# Antibody Fv variants against a DUF2789 domain-containing protein

The starting design was an antibody Fv modelled against a DUF2789 domain-containing protein from Gammaproteobacteria.

Target sequence: METFNHNLSNLFSQLGLNNSQSFIESFLCEHHLEQNETLTEASFWQPAQKRFLKESQEQDADWSEVIDQLDTLLRK

Starting design: VH: QVQLVQSGAEVKKPGASVKVSCKAFGYSFTRNQIHWVRQAPGQGLEWVGWISTRKDKTNYAQKFQGRVTMTRDTSISTAYMELSRLRSDDTAVYYCARLSINSQDNVIWGQGTMVTVSS VL: DIQMTQSPSSVSASVGDRVTIACRASESINNQLNWYQQRPGKAPQLLIYAASSLASGVPSRFSGSGSGTDFTLTINSLQPEDFATYYCQQKFGAPYTFGGGTKLEIK

Predicted complex (target, then binder):
Amino acid sequence: METFNHNLSNLFSQLGLNNSQSFIESFLCEHHLEQNETLTEASFWQPAQKRFLKESQEQDADWSEVIDQLDTLLRK
Amino acid sequence: QVQLVQSGAEVKKPGASVKVSCKAFGYSFTRNQIHWVRQAPGQGLEWVGWISTRKDKTNYAQKFQGRVTMTRDTSISTAYMELSRLRSDDTAVYYCARLSINSQDNVIWGQGTMVTVSS
Amino acid sequence: DIQMTQSPSSVSASVGDRVTIACRASESINNQLNWYQQRPGKAPQLLIYAASSLASGVPSRFSGSGSGTDFTLTINSLQPEDFATYYCQQKFGAPYTFGGGTKLEIK
Repeated sequence: METFNHNLSNLFSQLGLNNSQSFIESFLCEHHLEQNETLTEASFWQPAQKRFLKESQEQDADWSEVIDQLDTLLRK
Repeated sequence: QVQLVQSGAEVKKPGASVKVSCKAFGYSFTRNQIHWVRQAPGQGLEWVGWISTRKDKTNYAQKFQGRVTMTRDTSISTAYMELSRLRSDDTAVYYCARLSINSQDNVIWGQGTMVTVSS
Repeated sequence: DIQMTQSPSSVSASVGDRVTIACRASESINNQLNWYQQRPGKAPQLLIYAASSLASGVPSRFSGSGSGTDFTLTINSLQPEDFATYYCQQKFGAPYTFGGGTKLEIK
């Protein structure tokens, strides 16, 4: 089992989303970031989610790593 | 400007198949899933499934497993839903839609396609 | 699967009335609930997303509330164009199920 899903699952829970592996896969199938788009400004986030992502990325190294994983996955 | 345009009405006999198309305009087709939702006359909305137009992955409601196939052609920005072994209770309007999991920004519905199944 | 129970199935009301429509999920869906309006012969249109956020262009007489399992749509001071069918949909997990609908009819 890949360890990134454990950390990513906790991120999705913090965002108020379903945190199952099947839901995360569905989310990654639904959303994509182009090369010039910024994860924390993407239109598919609710306002509270944007604020959490921006603040956590800037202020919390543990969340910053998980958020960078999500960023990478949304560009694939 | 952003819109989904579906193919015209279909009349089919029981046991046949139908393939409904959904062409996207005004946005990059591979950015979002296309969902299919149906509505029998006088009835509510029923989720059929989605297709990832980028990754060519699908998710179908259990009721339709084995009878529905969703495909897409990215070269013409078109998604398809094919339903086989049609029954009279498959008579419905079939909608394609961008239905955001999380926010309003990607919620666009097609105009619907009436599929009538009668002997 | 997450079952969505919507009530009432229909309501008769007059222009100017206040109407409340309920939607209950069989398990917690946090705030991942949309409300749609469907006029006869038309595709559904988004009214409310994330349980309480008003979609762009939707009049402020519409409001949504709730989280977890119990949600409401409220329409203050009904207008003639509000007589339609209303659906909730959970967006928490596939299958993304809808409520059975509420038909709002003019009295």

Residues are numbered sequentially along each chain, and binder residues are labelled VH or VL. Every gain or loss of binding described here was a computed prediction, as was every structure, and none was checked by experiment.

CDR-H2 lay along the target helix bearing S26 and C29, with VH R54 reaching to target H32 and K76. Nearby, VH R31 formed salt bridges with target E34 and E37. CDR-H3 spanned from target F23 and E30 to the region around F44 and Q46, while VL met target Q46 and the G16–N18 loop. This design was the first baseline, meaning the best design so far, on which the next mutation was made.

## 1. VL Q32N

VL Q32N in CDR-L1 was predicted to be tolerated, leaving the design about level with the baseline. The glutamine had rested against target L17, whereas the shorter asparagine hydrogen-bonded to the backbone of target G16. CDR-H3 gained contacts with target S26, E30 and F44, but the other VH loops lost some with S26 and C29. These shifts may have offset one another, and the mutation was not kept.

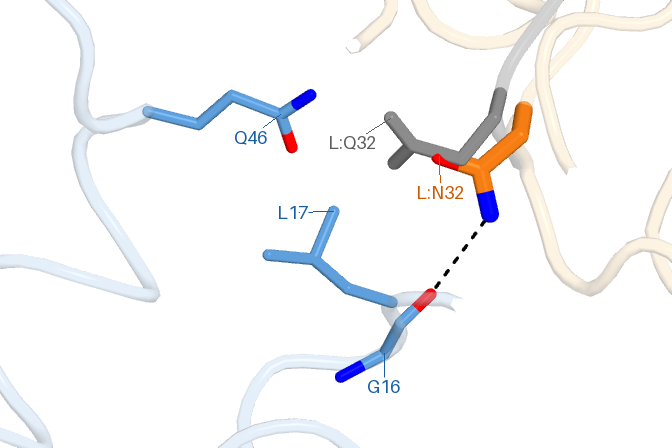
VL Q32N is shown with the old side chain in gray, the new one in orange, and target G16, L17 and Q46 in blue. Here and below, any dashes link polar atoms that lie close in one sampled model; the discussion ignores those that don't recur across predictions.

## 2. VH R54P

In CDR-H2, VH R54P was predicted to be damaging. The arginine had lain against target H32 and K76, hydrogen-bonding to the histidine and to the lysine's backbone. The variant could not be placed reliably on the target. Proline cannot donate such bonds and also restricts the loop backbone, either of which may have contributed. The baseline stood.

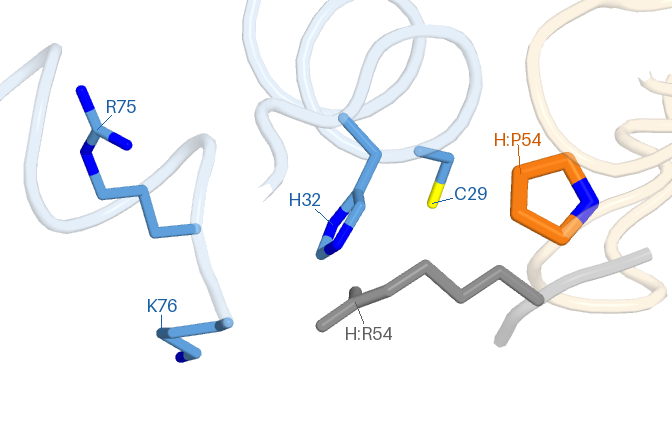
VH R54P is shown with target C29, H32, R75 and K76.

## 3. VL A50Y

The CDR-L2 mutation VL A50Y was predicted to be damaging and was dropped. Alanine had set its methyl group against target Q46. A phenol ring may have been too large for that space, although the modelled complex was too uncertain to show this.

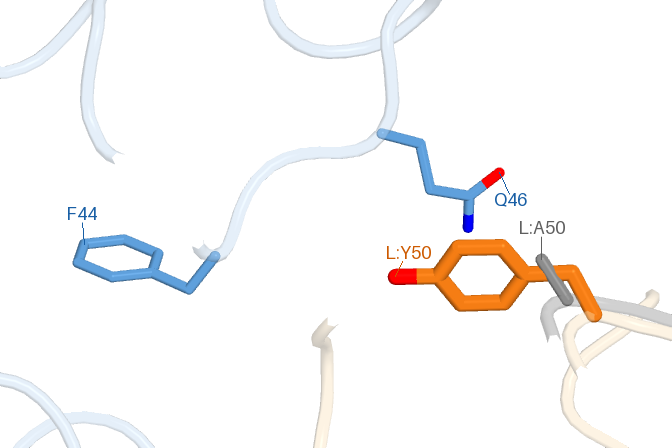
VL A50Y appears beside target F44 and Q46.

## 4. VH Q104V

VH Q104V in CDR-H3 was predicted to be advantageous and entered the baseline. The glutamine had made no consistent contact, but valine sat against target Q46. The backbone of VH S103 also gained a hydrogen bond to that residue, and VH I101 met target S26, while some contacts from the other VH loops to target S26, C29 and K76 were lost. The compact, β-branched side chain plausibly helped settle CDR-H3 against the target.

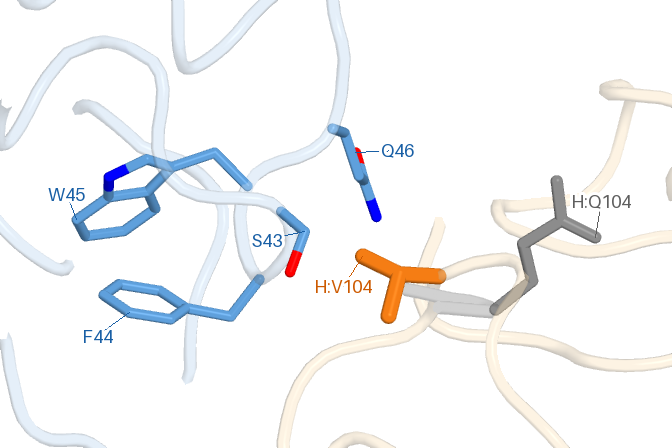
VH Q104V is shown with target S43, F44, W45 and Q46.

## 5. VH R54T

VH R54T was predicted to be damaging. In the updated baseline, the arginine lay against target H32 and hydrogen-bonded to the backbone of target L28 and C29. Threonine only grazed target C29 and E30, suggesting that it was too short to replace those interactions. Arginine was retained.

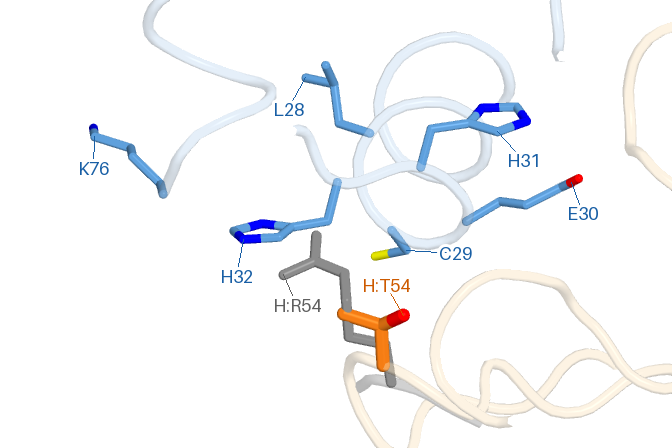
VH R54T is drawn with target L28 through H32 and K76.

## 6. VL F92Y

In CDR-L3, VL F92Y was predicted to be advantageous, and it was carried forward. Both aromatic residues rested on target L17 and N18 and made a hydrogen bond from their backbone to N18, so the contacts did not explain the gain. The added hydroxyl may have suited the partly polar surroundings while preserving the ring's packing.

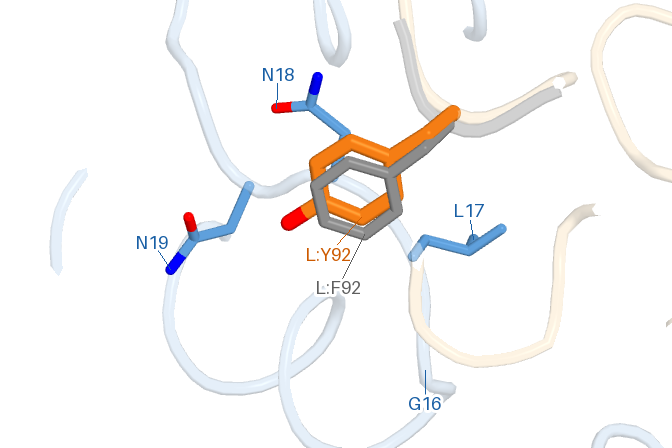
VL F92Y appears with target G16, L17, N18 and N19.

## 7. VH R54Q

VH R54Q was predicted to be severely damaging and was discarded. Arginine had provided both packing and a hydrogen bond at target H32, whereas glutamine merely brushed C29 and H32. A new hydrogen bond from VH K55 to the backbone of target L28 evidently did not compensate. Together with the proline and threonine designs, this suggested a need for arginine's reach or its flat, charged guanidinium group.

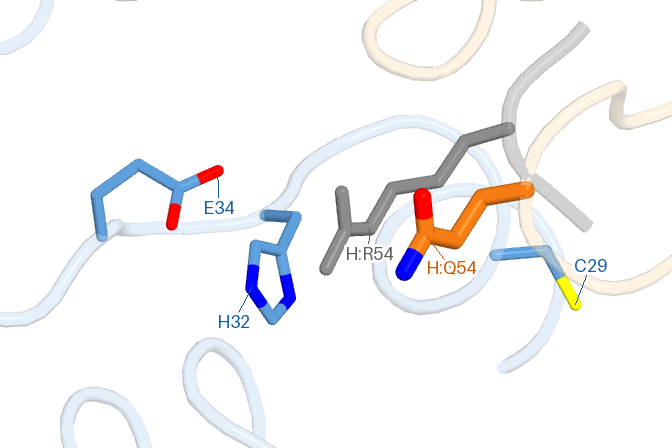
VH R54Q is shown with target C29, H32 and E34.

## 8. VH S103H

The CDR-H3 mutation VH S103H was predicted to be highly damaging. The serine had hydrogen-bonded through its backbone to target Q46, and no dependable binding arrangement emerged with histidine. Histidine could in principle make the same backbone bond, so its bulk may have kept the loop from approaching closely. Serine stayed.

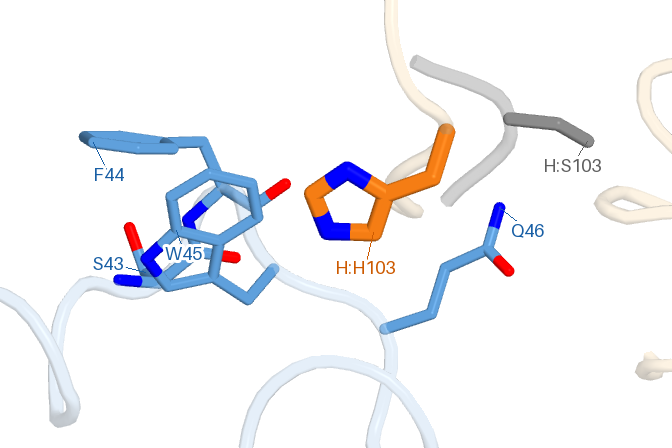
VH S103H is drawn beside target S43, F44, W45 and Q46.

## 9. VL Y92A

VL Y92A was predicted to be severely damaging, and the baseline kept its tyrosine. The mutation removed the ring that had covered target L17 and N18, and the Fv's position on the target became uncertain. Since phenylalanine and tyrosine had both supported these contacts, a broad aromatic surface was probably the feature that alanine lacked.

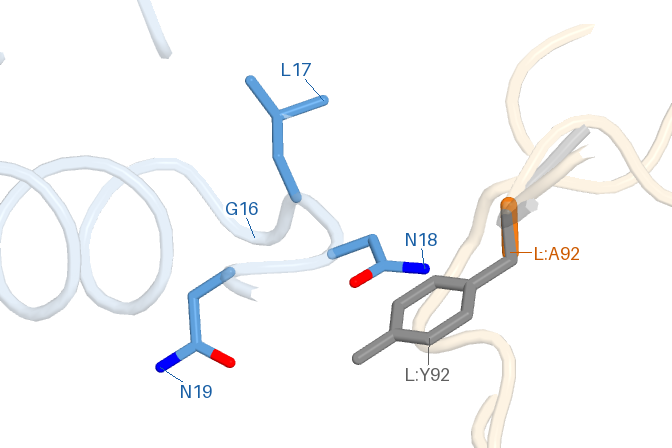
The VL Y92A variant is overlaid on the earlier design's pose, with target G16, L17, N18 and N19.

## 10. VH S100G

In CDR-H3, VH S100G was predicted to be tolerated, with essentially no net change. Serine's hydrogen bond to target H31 disappeared, and glycine made only marginal contact with target E30. That bond apparently contributed little, as can happen when water satisfies the same polar groups. The baseline was unchanged.

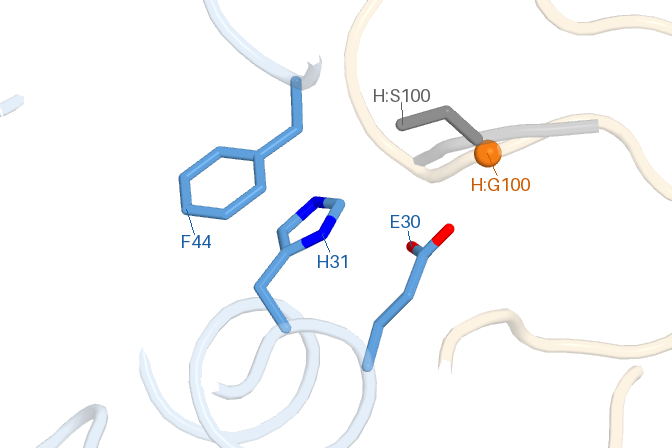
VH S100G is shown with target E30, H31 and F44.

## 11. VH S52V

VH S52V in CDR-H2 was predicted to be highly damaging and was not adopted. Serine had only skimmed target C29 and E30, yet the valine design yielded no trustworthy model of the complex. A branched, nonpolar side chain may have crowded the target helix or removed a hydroxyl that supported the loop.

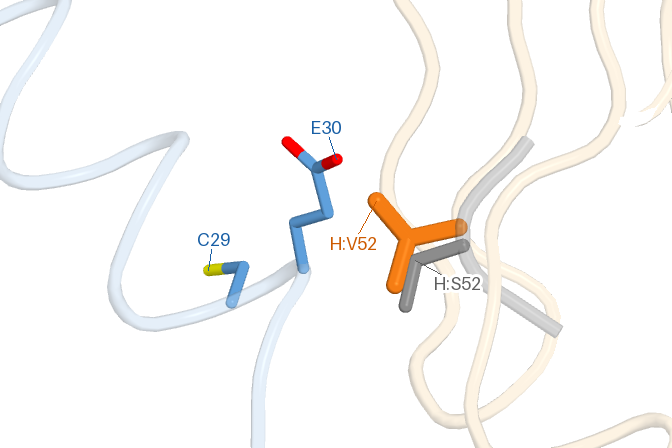
VH S52V appears next to target C29 and E30.

## 12. VH K55Y

Farther along CDR-H2, VH K55Y was predicted to be damaging. Tyrosine preserved the lysine's packing against target C29 and added hydrogen bonds to target H32 and the K76 backbone, while VH R54 gained a salt bridge with target E34. These richer contacts did not account for the outcome. Losing a positive charge near an acidic stretch of the target was one possible cost. Lysine was retained.

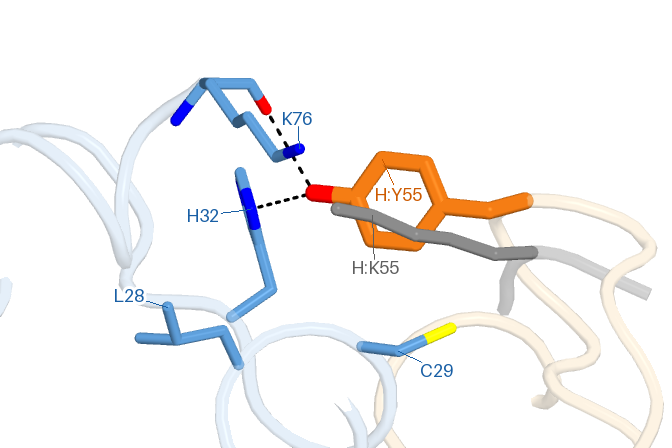
VH K55Y is drawn with target L28, C29, H32 and K76.

## 13. VL G93L

The CDR-L3 mutation VL G93L was predicted to be severely damaging and was set aside. Glycine had lightly contacted target N18 and F23, and leucine kept only a faint contact with N18. So small a difference did not explain the result. The loop may have relied on glycine's small size or backbone freedom to position the adjacent VL Y92.

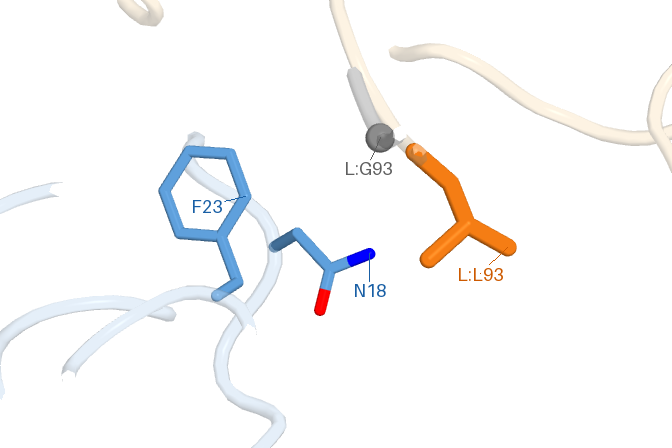
VL G93L is shown with target N18 and F23.

## 14. VL K91L

VL K91L, also in CDR-L3, was predicted to be advantageous and joined the baseline. Lysine and leucine alike made only glancing contact with target F23, but VH N102 now reached target L17. The benefit was therefore probably indirect: replacing a charge with a nonpolar side chain may have helped CDR-H3 settle beside these hydrophobic target residues.

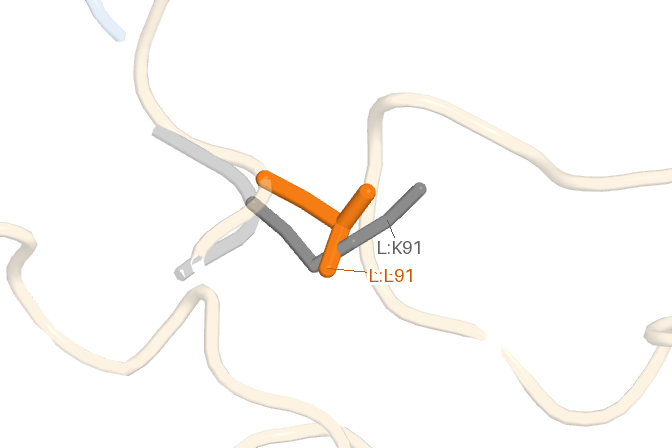
VL K91L is shown alone, as no target residue is near enough to be drawn.

## 15. VL G93L

Repeated on the baseline containing VL L91, VL G93L was again predicted to be severely damaging. Both glycine and leucine only brushed target N18, so the contacts offered no explanation. The same outcome with either lysine or leucine at VL position 91 supported a structural role for the glycine, which was kept.

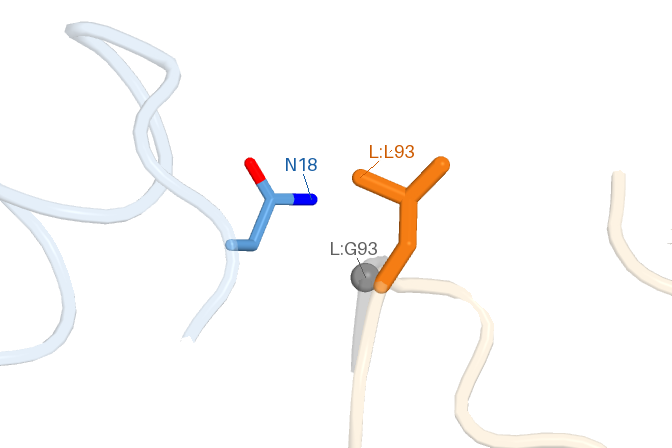
VL G93L appears beside target N18.

## The final design

The best design combined VH Q104V, VL F92Y and VL K91L. It was predicted to be far better than the starting design, and its interface was modelled with confidence.

Final design: VH: QVQLVQSGAEVKKPGASVKVSCKAFGYSFTRNQIHWVRQAPGQGLEWVGWISTRKDKTNYAQKFQGRVTMTRDTSISTAYMELSRLRSDDTAVYYCARLSINSVDNVIWGQGTMVTVSS VL: DIQMTQSPSSVSASVGDRVTIACRASESINNQLNWYQQRPGKAPQLLIYAASSLASGVPSRFSGSGSGTDFTLTINSLQPEDFATYYCQQLYGAPYTFGGGTKLEIK

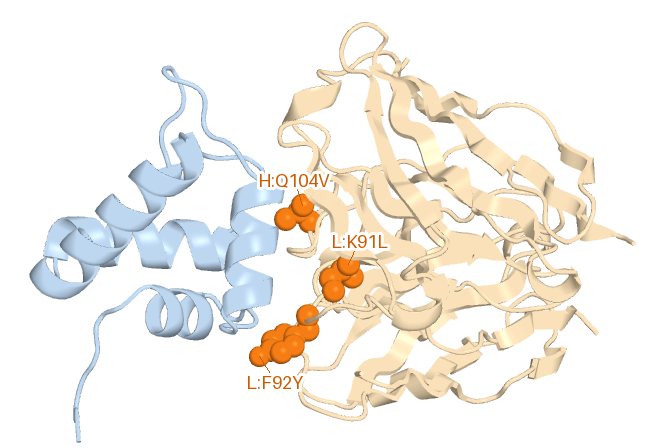
The whole final complex is shown with the target in pale blue, the binder in pale orange, and side chains that differ from the start as orange spheres.

## What the predictions favored

The predictions favored arginine at VH 54 to engage target H32, and an aromatic residue at VL 92, preferably tyrosine, to cover target L17 and N18. Nonpolar residues were preferred over the original polar ones at VH 104 (valine) and VL 91 (leucine). Neither was a main contact in the final model, so both may have acted by shaping the loops.

Several unmutated positions also carried the modelled interface, although their preferences went untested. VH R31 supplied a positive charge for target E34 and E37, while VH W50 and VH I101 laid hydrophobic side chains along the target's F23–C29 stretch. The amides of VH N102, VL N30 and VL N31 provided hydrogen bonds.

The predictions disfavored enlarging the small residues VH S52, VH S103, VL A50 and VL G93, replacing VH R54 with a shorter neutral residue, or removing the ring at VL 92. They also favored lysine over tyrosine at VH 55, even though tyrosine made additional hydrogen bonds.